User: The target is a thioredoxin-like fold domain-containing protein from Oxalobacteraceae.

Target sequence: MADAQHSPLLPPLRDLRAELAALAASQAVLVLLVSRRDCPYCLEVRRNYLAPLLREGDPRLVLRELESDTVDQLIDAAGQQQPIAEVLRQLHVTFFPTVLFLGSGGRTLAAPLPGLDQAGFYGAYLEGRLQQAQAAALASPKETI

Starting minibinder: SPEEEEAGFQEVLGKYMPEVIERLKEKGLYSEKNYEPIKKHARDVYKQAKFQDPDEEVGKEMFTDVVVFMFKAYMEALQ

This is the structural model for those sequences.
């Protein structure tokens, strides 16, 4: 049992539609870790790569985690409560960990990062994806009325 | 067991490595010198997949996609 100040290194995803809708105002990127609780590869991505990124506090990066084996249901991009297996199918996630880079409207802003490389280059892959996703988010038309 | 894990990996490699190689050739990333590094990434993917679903067969599209991704990213990180 962990307390709230200690336990989740990344905020959990609770409502995909709400998170996606909120991105447009700041042209932000949703960086979504899709994971399993007892997965050492997921732990490494969470602890060594994404939690430090969250602590840097970039307001254009919204970091969330979907821990797929401890969450029964989730509100999907269409606003419907769905079993987690259906949400994973909608997100095309078949491998854990997978990090997704999503923009407003649910568009893919950069190619997902599936798995964890054992050669130590994951940080470089992540940096490249973040640069691509943030550039794509800024290039999207911003509708003001 | 180590023997069972290796046999399973070799079966998956034999089945799916030709498509991995074909896709890497399309990207200009394959040479005979690269076979062993590609195989090493394939082994990493196999291990991760079996950890996640030990009783499931490793899927062709997932294996191929992730191996190609990892090797491409590896080559880019080298140069």
């Amino acid at each position: 049992m962990a307390d709230a100040q200690h336990s989740p290194l990344l905020p959990p995803l609770r409502d995909l539609r709400a998170e996606l809708a909120a991105l447009a105002a700041s042209q932000a990127v949703l960086v979504l870790l899709v994971s399993r609780r007892d997965c050492p590869y997921c732990l490494e991505v969470r602890r060594n790569y994404l939690a430090p990124l969250l602590r840097e506090g970039d307001p254009r990066l919204v970091l969330r985690e979907l821990e797929s084996d401890t969450v029964d249901q989730l509100i999907d991009a269409a606003g419907q409560q769905q079993p987690i297996a259906e949400v994973l199918r909608q997100l095309h996630v078949t491998f854990f960990p997978t990090v997704l880079f999503l923009g407003s409207g649910g568009r893919t802003l950069a190619a997902p990062l599936p798995g964890l490389d054992q050669a130590g280059f994951y940080g470089a892959y992540l940096e490249g994806r973040l640069q691509q996703a943030q550039a794509a988010a800024l290039a999207s038309p911003k509708e003001t009325i | 067991s180590p023997e069972e894990e290796e046999a399973g990996f070799q079966e998956v490699l034999g089945k799916y490595m030709p498509e991995v190689i074909e896709r890497l050739k399309e990207k200009g990333l394959y040479s005979e010198k690269n076979y062993e590094p590609i195989k090493k990434h394939a082994r990493d993917v196999y291990k991760q997949a079996k950890f996640q679903d030990p009783d499931e067969e490793v899927g062709k599209e997932m294996f191929t996609d992730v191996v190609v991704f990892m090797f491409k990213a590896y080559m880019e990180a080298l140069q």

Model: All structures and binding outcomes here are computed predictions, not measurements.

User: Binder A49, in helix 2, only grazes target F95. Is binding impaired by A49→L?

Model: No, it's predicted to be preserved. Leucine rests against target F95, but the extra hydrophobic contact apparently adds little. The starting design remains the incumbent, our best so far.

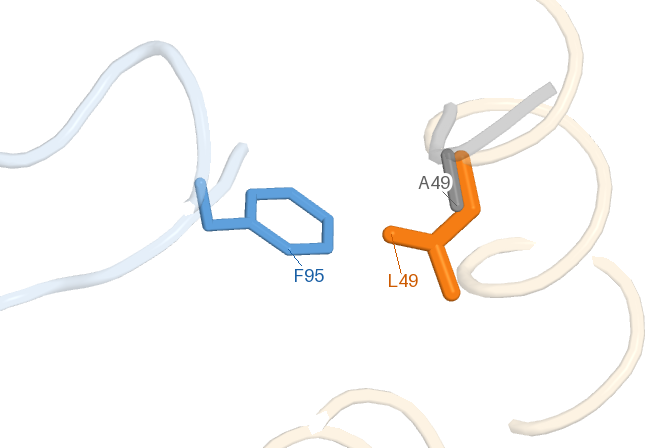
A49→L beside target F95, with the old side chain gray, the new one orange and target residues blue. Each close-up shows one of several predicted models, with close polar atoms joined by dashes; the description keeps to bonds found in a majority of the models.

User: Binder Q48, in helix 2, contacts target Y41 and F95 and hydrogen-bonds to the target's L116 backbone. Say we introduce Q48→K. Gain, loss, or no real change?

Model: A large predicted loss, leaving no reliable binding pose. Lysine probably cannot reproduce the amide's hydrogen bonding, and it brings a charge among hydrophobic groups.

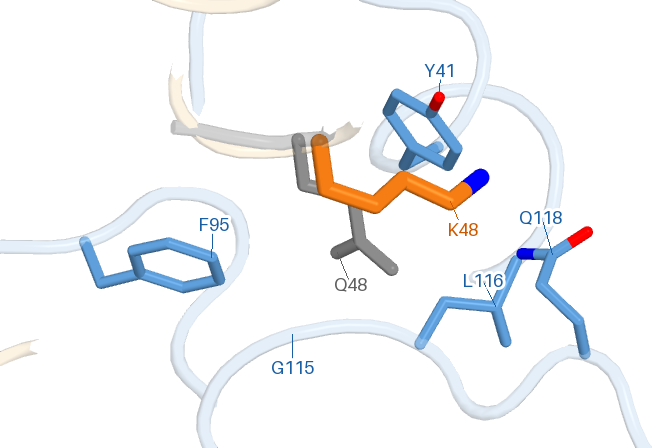
Q48→K overlaid on the earlier pose, with target Y41, F95 and L116.

User: Binder Q52, in helix 2, lies against target F96 and hydrogen-bonds to its backbone, while its own backbone bonds to target R36. I'm worried Q52→R might wreck binding. Should I be?

Model: No, it seems to leave predicted binding alone. Arginine gives up those contacts and sits near the like-charged target R36, but a salt bridge to target D69 may compensate. The incumbent stays.

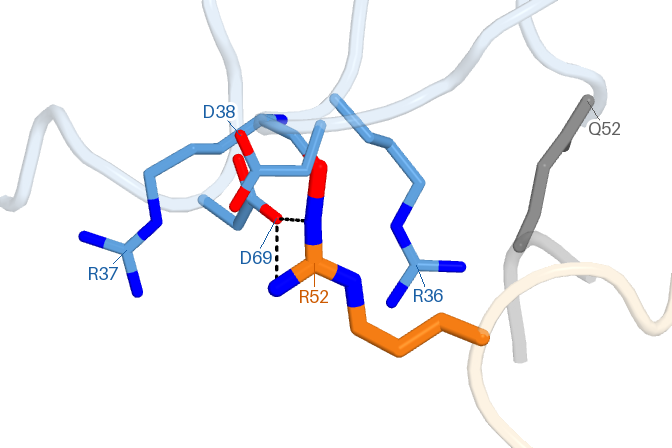
Q52→R near target R36 and D69, with the old binder overlaid on the new pose.

User: Binder A73, in helix 3, touches target Y125. Estimate whether A73→M improves, impairs, or maintains binding.

Model: It likely maintains binding, by prediction. Methionine reaches target L113 and R129 as well as Y125, so there seems to be room but little reward for filling it. Alanine stays.

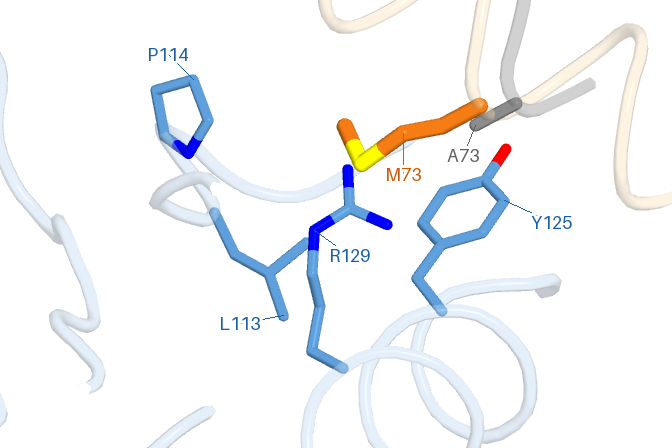
A73→M among target L113, Y125 and R129.

User: In helix 2, binder V45 touches target F95, while binder Q52 engages target R36 and F96. Would V45→F/Q52→Y be worth keeping?

Model: No, predicted binding declines sharply, and no dependable pose emerges. Two bulky rings may crowd the target's loop, but this step cannot assign the blame to either mutation.

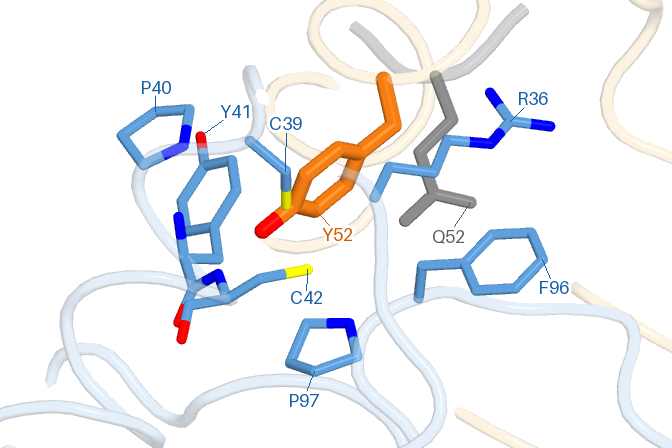
Q52→Y overlaid on the earlier pose, with target R36, C39 and F96.

User: Binder Q48 meets target Y41, F95 and L116, and binder A73 meets target Y125. Is binding impaired by Q48→V/A73→I?

Model: Yes, it's predicted to be severely impaired, and the binder's placement becomes uncertain. Valine's side chain cannot supply glutamine's hydrogen bond, a plausible cause, although the branched isoleucine may contribute.

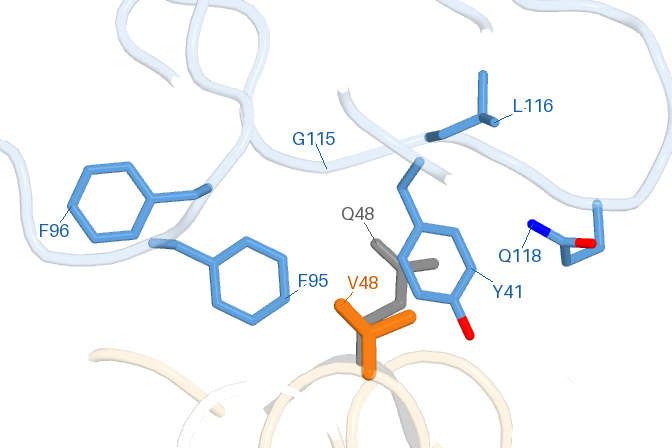
Q48→V overlaid on the earlier pose, with target Y41, F95 and L116.

User: Binder F69, in helix 3, leans on target L113 and P114. Say we make F69→L. Gain, loss, or no real change?

Model: A large predicted gain, making this the incumbent. Leucine keeps the contact with target P114, and its smaller side chain may fit this loop better than a rigid ring. Binder M62 also reaches target T94, though that happens without benefit in the A49→L and A73→M steps.

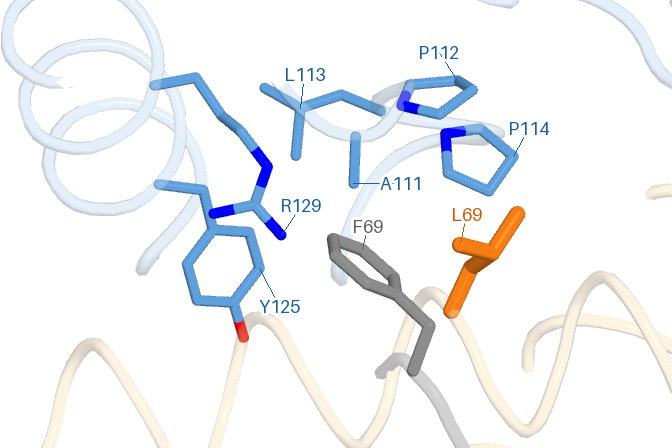
F69→L beside target P112, L113 and P114.

User: Binder D44, in helix 2, touches target Q118 and hydrogen-bonds to its backbone, close to the like-charged target D117. Should I worry that D44→T might wreck binding?

Model: No, modelled binding hardly moves. Threonine only brushes target L116 and Q118, so relief from charge repulsion may offset the lost hydrogen bond. Aspartate stays.

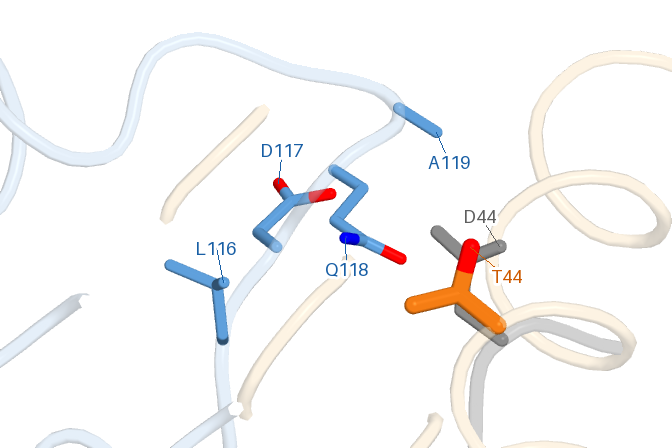
D44→T near target L116, D117 and Q118.

User: Binder Q10, in helix 1, has no stable target contact, and binder L69 touches target P114. Estimate whether Q10→E/L69→F improves, impairs, or maintains binding.

Model: It's expected to impair binding, so the incumbent stands. The glutamate makes no lasting contact, and phenylalanine still meets target P114. Binder Q52 and M70 gain contacts with target R36 and D117 respectively, while binder M62 loses target T94. Given the earlier F69→L step, the returning ring is the likelier cause.

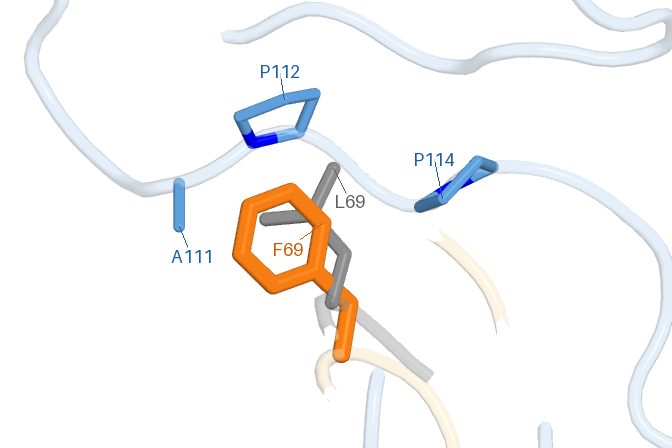
L69→F beside target A111, P112 and P114.

User: Binder A49 grazes target F95, and binder Q52 touches target F96 and bonds to its backbone. If A49→V/Q52→M were adopted, would it be worth keeping?

Model: No, computed binding falls steeply. Valine contacts target F95 and methionine contacts target C39, but the hydrogen bond to target F96 disappears. Binder D44 also loses its bond to target Q118, binder Q48 its packing against target L116, and binder D53 its salt bridge to target R36. Arginine at 52 loses the F96 bond without penalty, so the wider disruption may matter more. Neither mutation is tested alone.

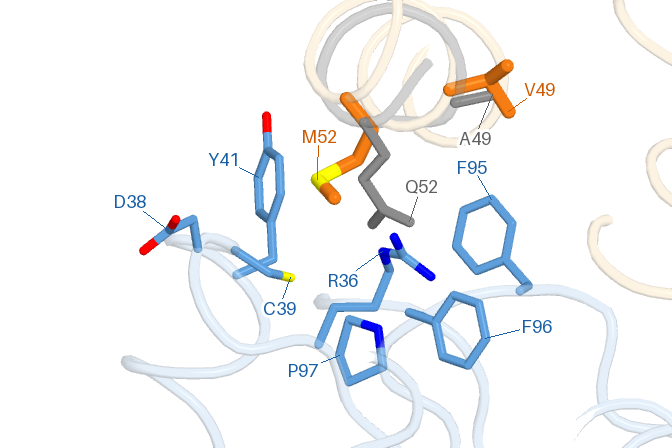
A49→V/Q52→M with target C39, F95 and F96.

User: Binder Q52 still has its packing and hydrogen bond at target F96. Is binding impaired by Q52→H?

Model: Not at all; it's predicted to be enhanced, and this becomes the incumbent. Histidine preserves both interactions, and it and binder F51 now touch target C39. Its compact polar ring seems to combine hydrogen bonding with closer packing, outweighing the loss of binder D53's salt bridge to target R36.

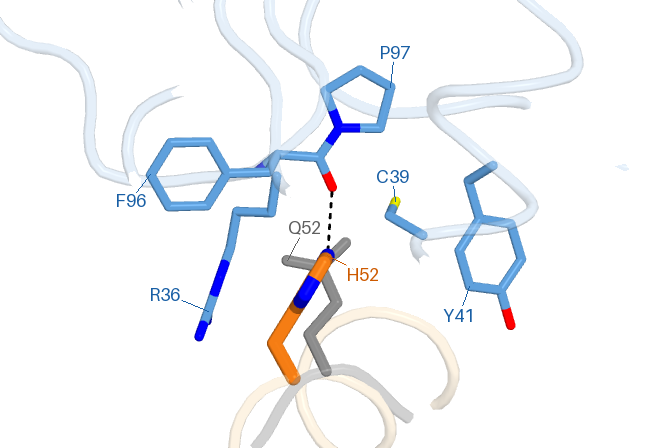
Q52→H among target R36, C39 and F96.

User: Neither binder G59, in a loop, nor binder K72, in helix 3, contacts the target consistently. Say we engineer in G59→D/K72→E. Gain, loss, or no real change?

Model: A predicted gain, so both join the incumbent. The aspartate has no stable target contact, the glutamate just brushes target R129, and binder A77 picks up target A124. Replacing a positive charge with a negative one near arginine may help, but the two mutations' contributions cannot be separated.

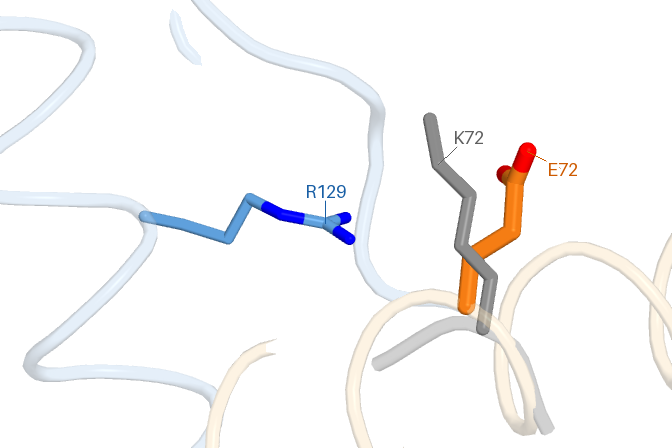
K72→E near target R129.

User: Binder Q48 now nestles against target Y41, F95, G115 and L116, bonding to the L116 backbone. I'm worried Q48→H might wreck binding. Should I be?

Model: Yes, binding is predicted to worsen greatly. Histidine keeps the same contacts, hydrogen bond included, so they don't explain the drop. Elsewhere, binder D44 and M70 lose their packing against target D117, as does binder H52 against target F96, perhaps because the ring disturbs the surrounding fit.

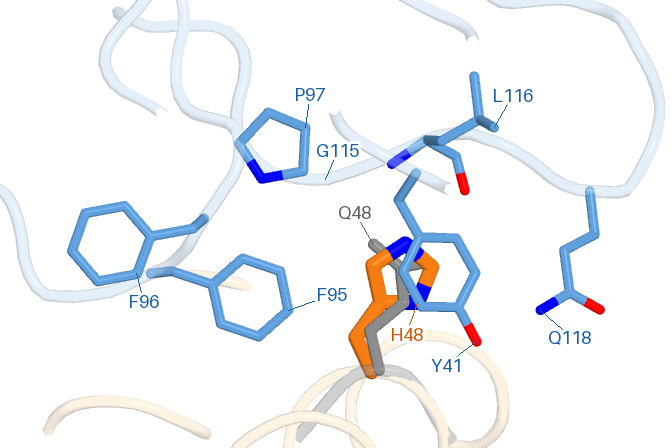
Q48→H among target Y41, F95, G115 and L116.

User: Binder E76, in helix 3, forms a salt bridge with target R129. Estimate whether E76→P improves, impairs, or maintains binding.

Model: It's expected to impair binding badly. Proline loses the salt bridge and merely skims target Y125. The binder shifts, gaining helix 3 contacts with target L113 and P114 but losing the hydrogen bonds from binder H41 to target Y125 and binder D44 to target Q118. Lacking a backbone NH, proline probably distorts the helix as well.

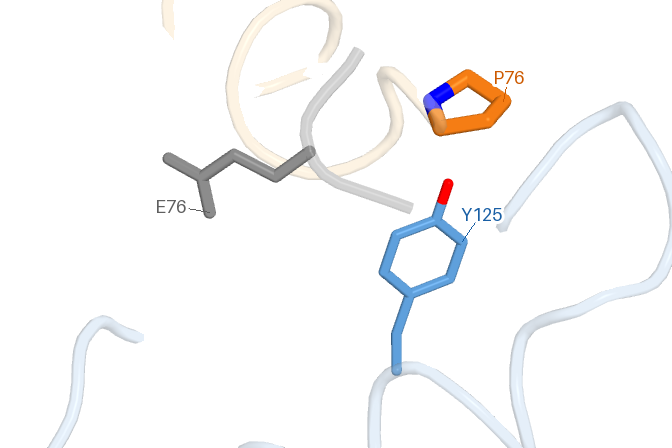
E76→P near target Y125, with the old binder overlaid on the new pose.

User: Binder A73 still rests on target Y125. Would A73→G be worth keeping?

Model: No, predicted binding declines. Glycine makes only glancing contact with target Y125 and R129. Removing the methyl group probably costs both packing and helix stability.

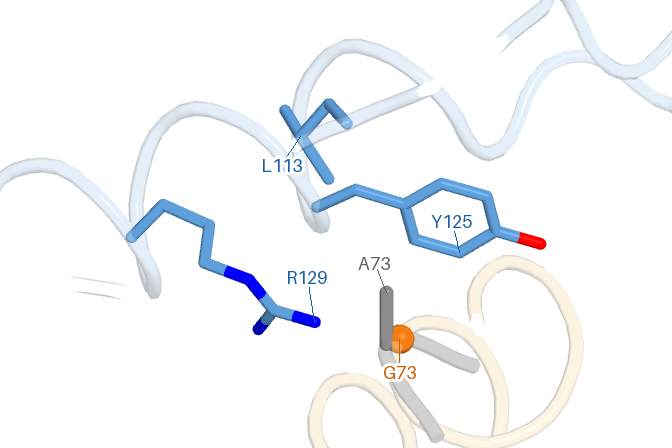
A73→G near target L113, Y125 and R129.

User: Binder V66, in helix 3, touches target F95 and P114. Is binding impaired by V66→S?

Model: No, it's preserved in the prediction. Serine retains only target P114, and binder A77 loses target A124, but binder M70 gains target L113, P114 and Y125, which may compensate. The incumbent keeps valine.

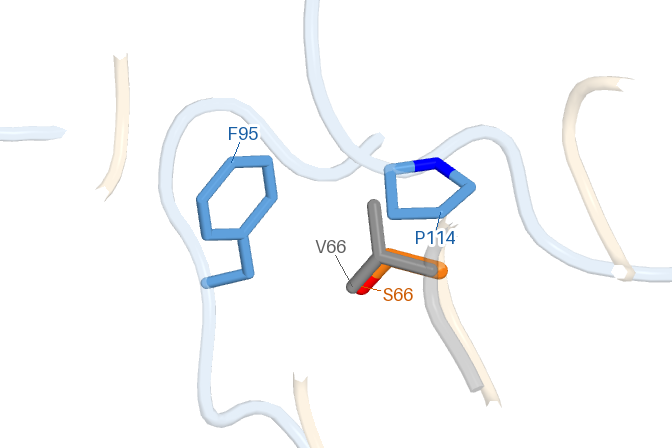
V66→S beside target F95 and P114.

User: Which design comes out best overall?

Model: The one carrying Q52→H/G59→D/F69→L/K72→E. It is predicted to bind far better than the start, with a confidently modelled interface.

Final sequence: SPEEEEAGFQEVLGKYMPEVIERLKEKGLYSEKNYEPIKKHARDVYKQAKFHDPDEEVDKEMFTDVVVLMFEAYMEALQ

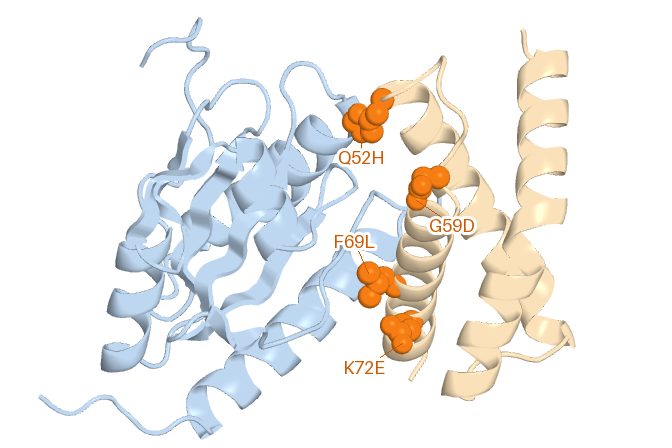
The final complex, with the target pale blue, the binder pale orange and side chains that differ from the start as orange spheres.

User: What does this target want from a binder?

Model: On binder helix 2, the predictions favor polar side chains that pack closely while hydrogen-bonding to the target's loop backbone: glutamine at 48 for target L116 and histidine at 52 for target F96. Binder V45 and F51 provide hydrophobic contacts around them.

On helix 3, they favor leucine over phenylalanine at 69, against target P112 and P114, and alanine or methionine at 73, against target Y125. Glutamate at 76 pairs with target R129, and acidic residues at binder 59 and 72 are favored together. Binder positions 44, 49 and 66 tolerate the single mutations tried without benefiting.

The predictions argue against replacing binder Q48, putting glycine at 73 or proline at 76, and using V45→F/Q52→Y or A49→V/Q52→M. Extra contact alone, as with leucine at 49 or methionine at 73, brings no predicted gain.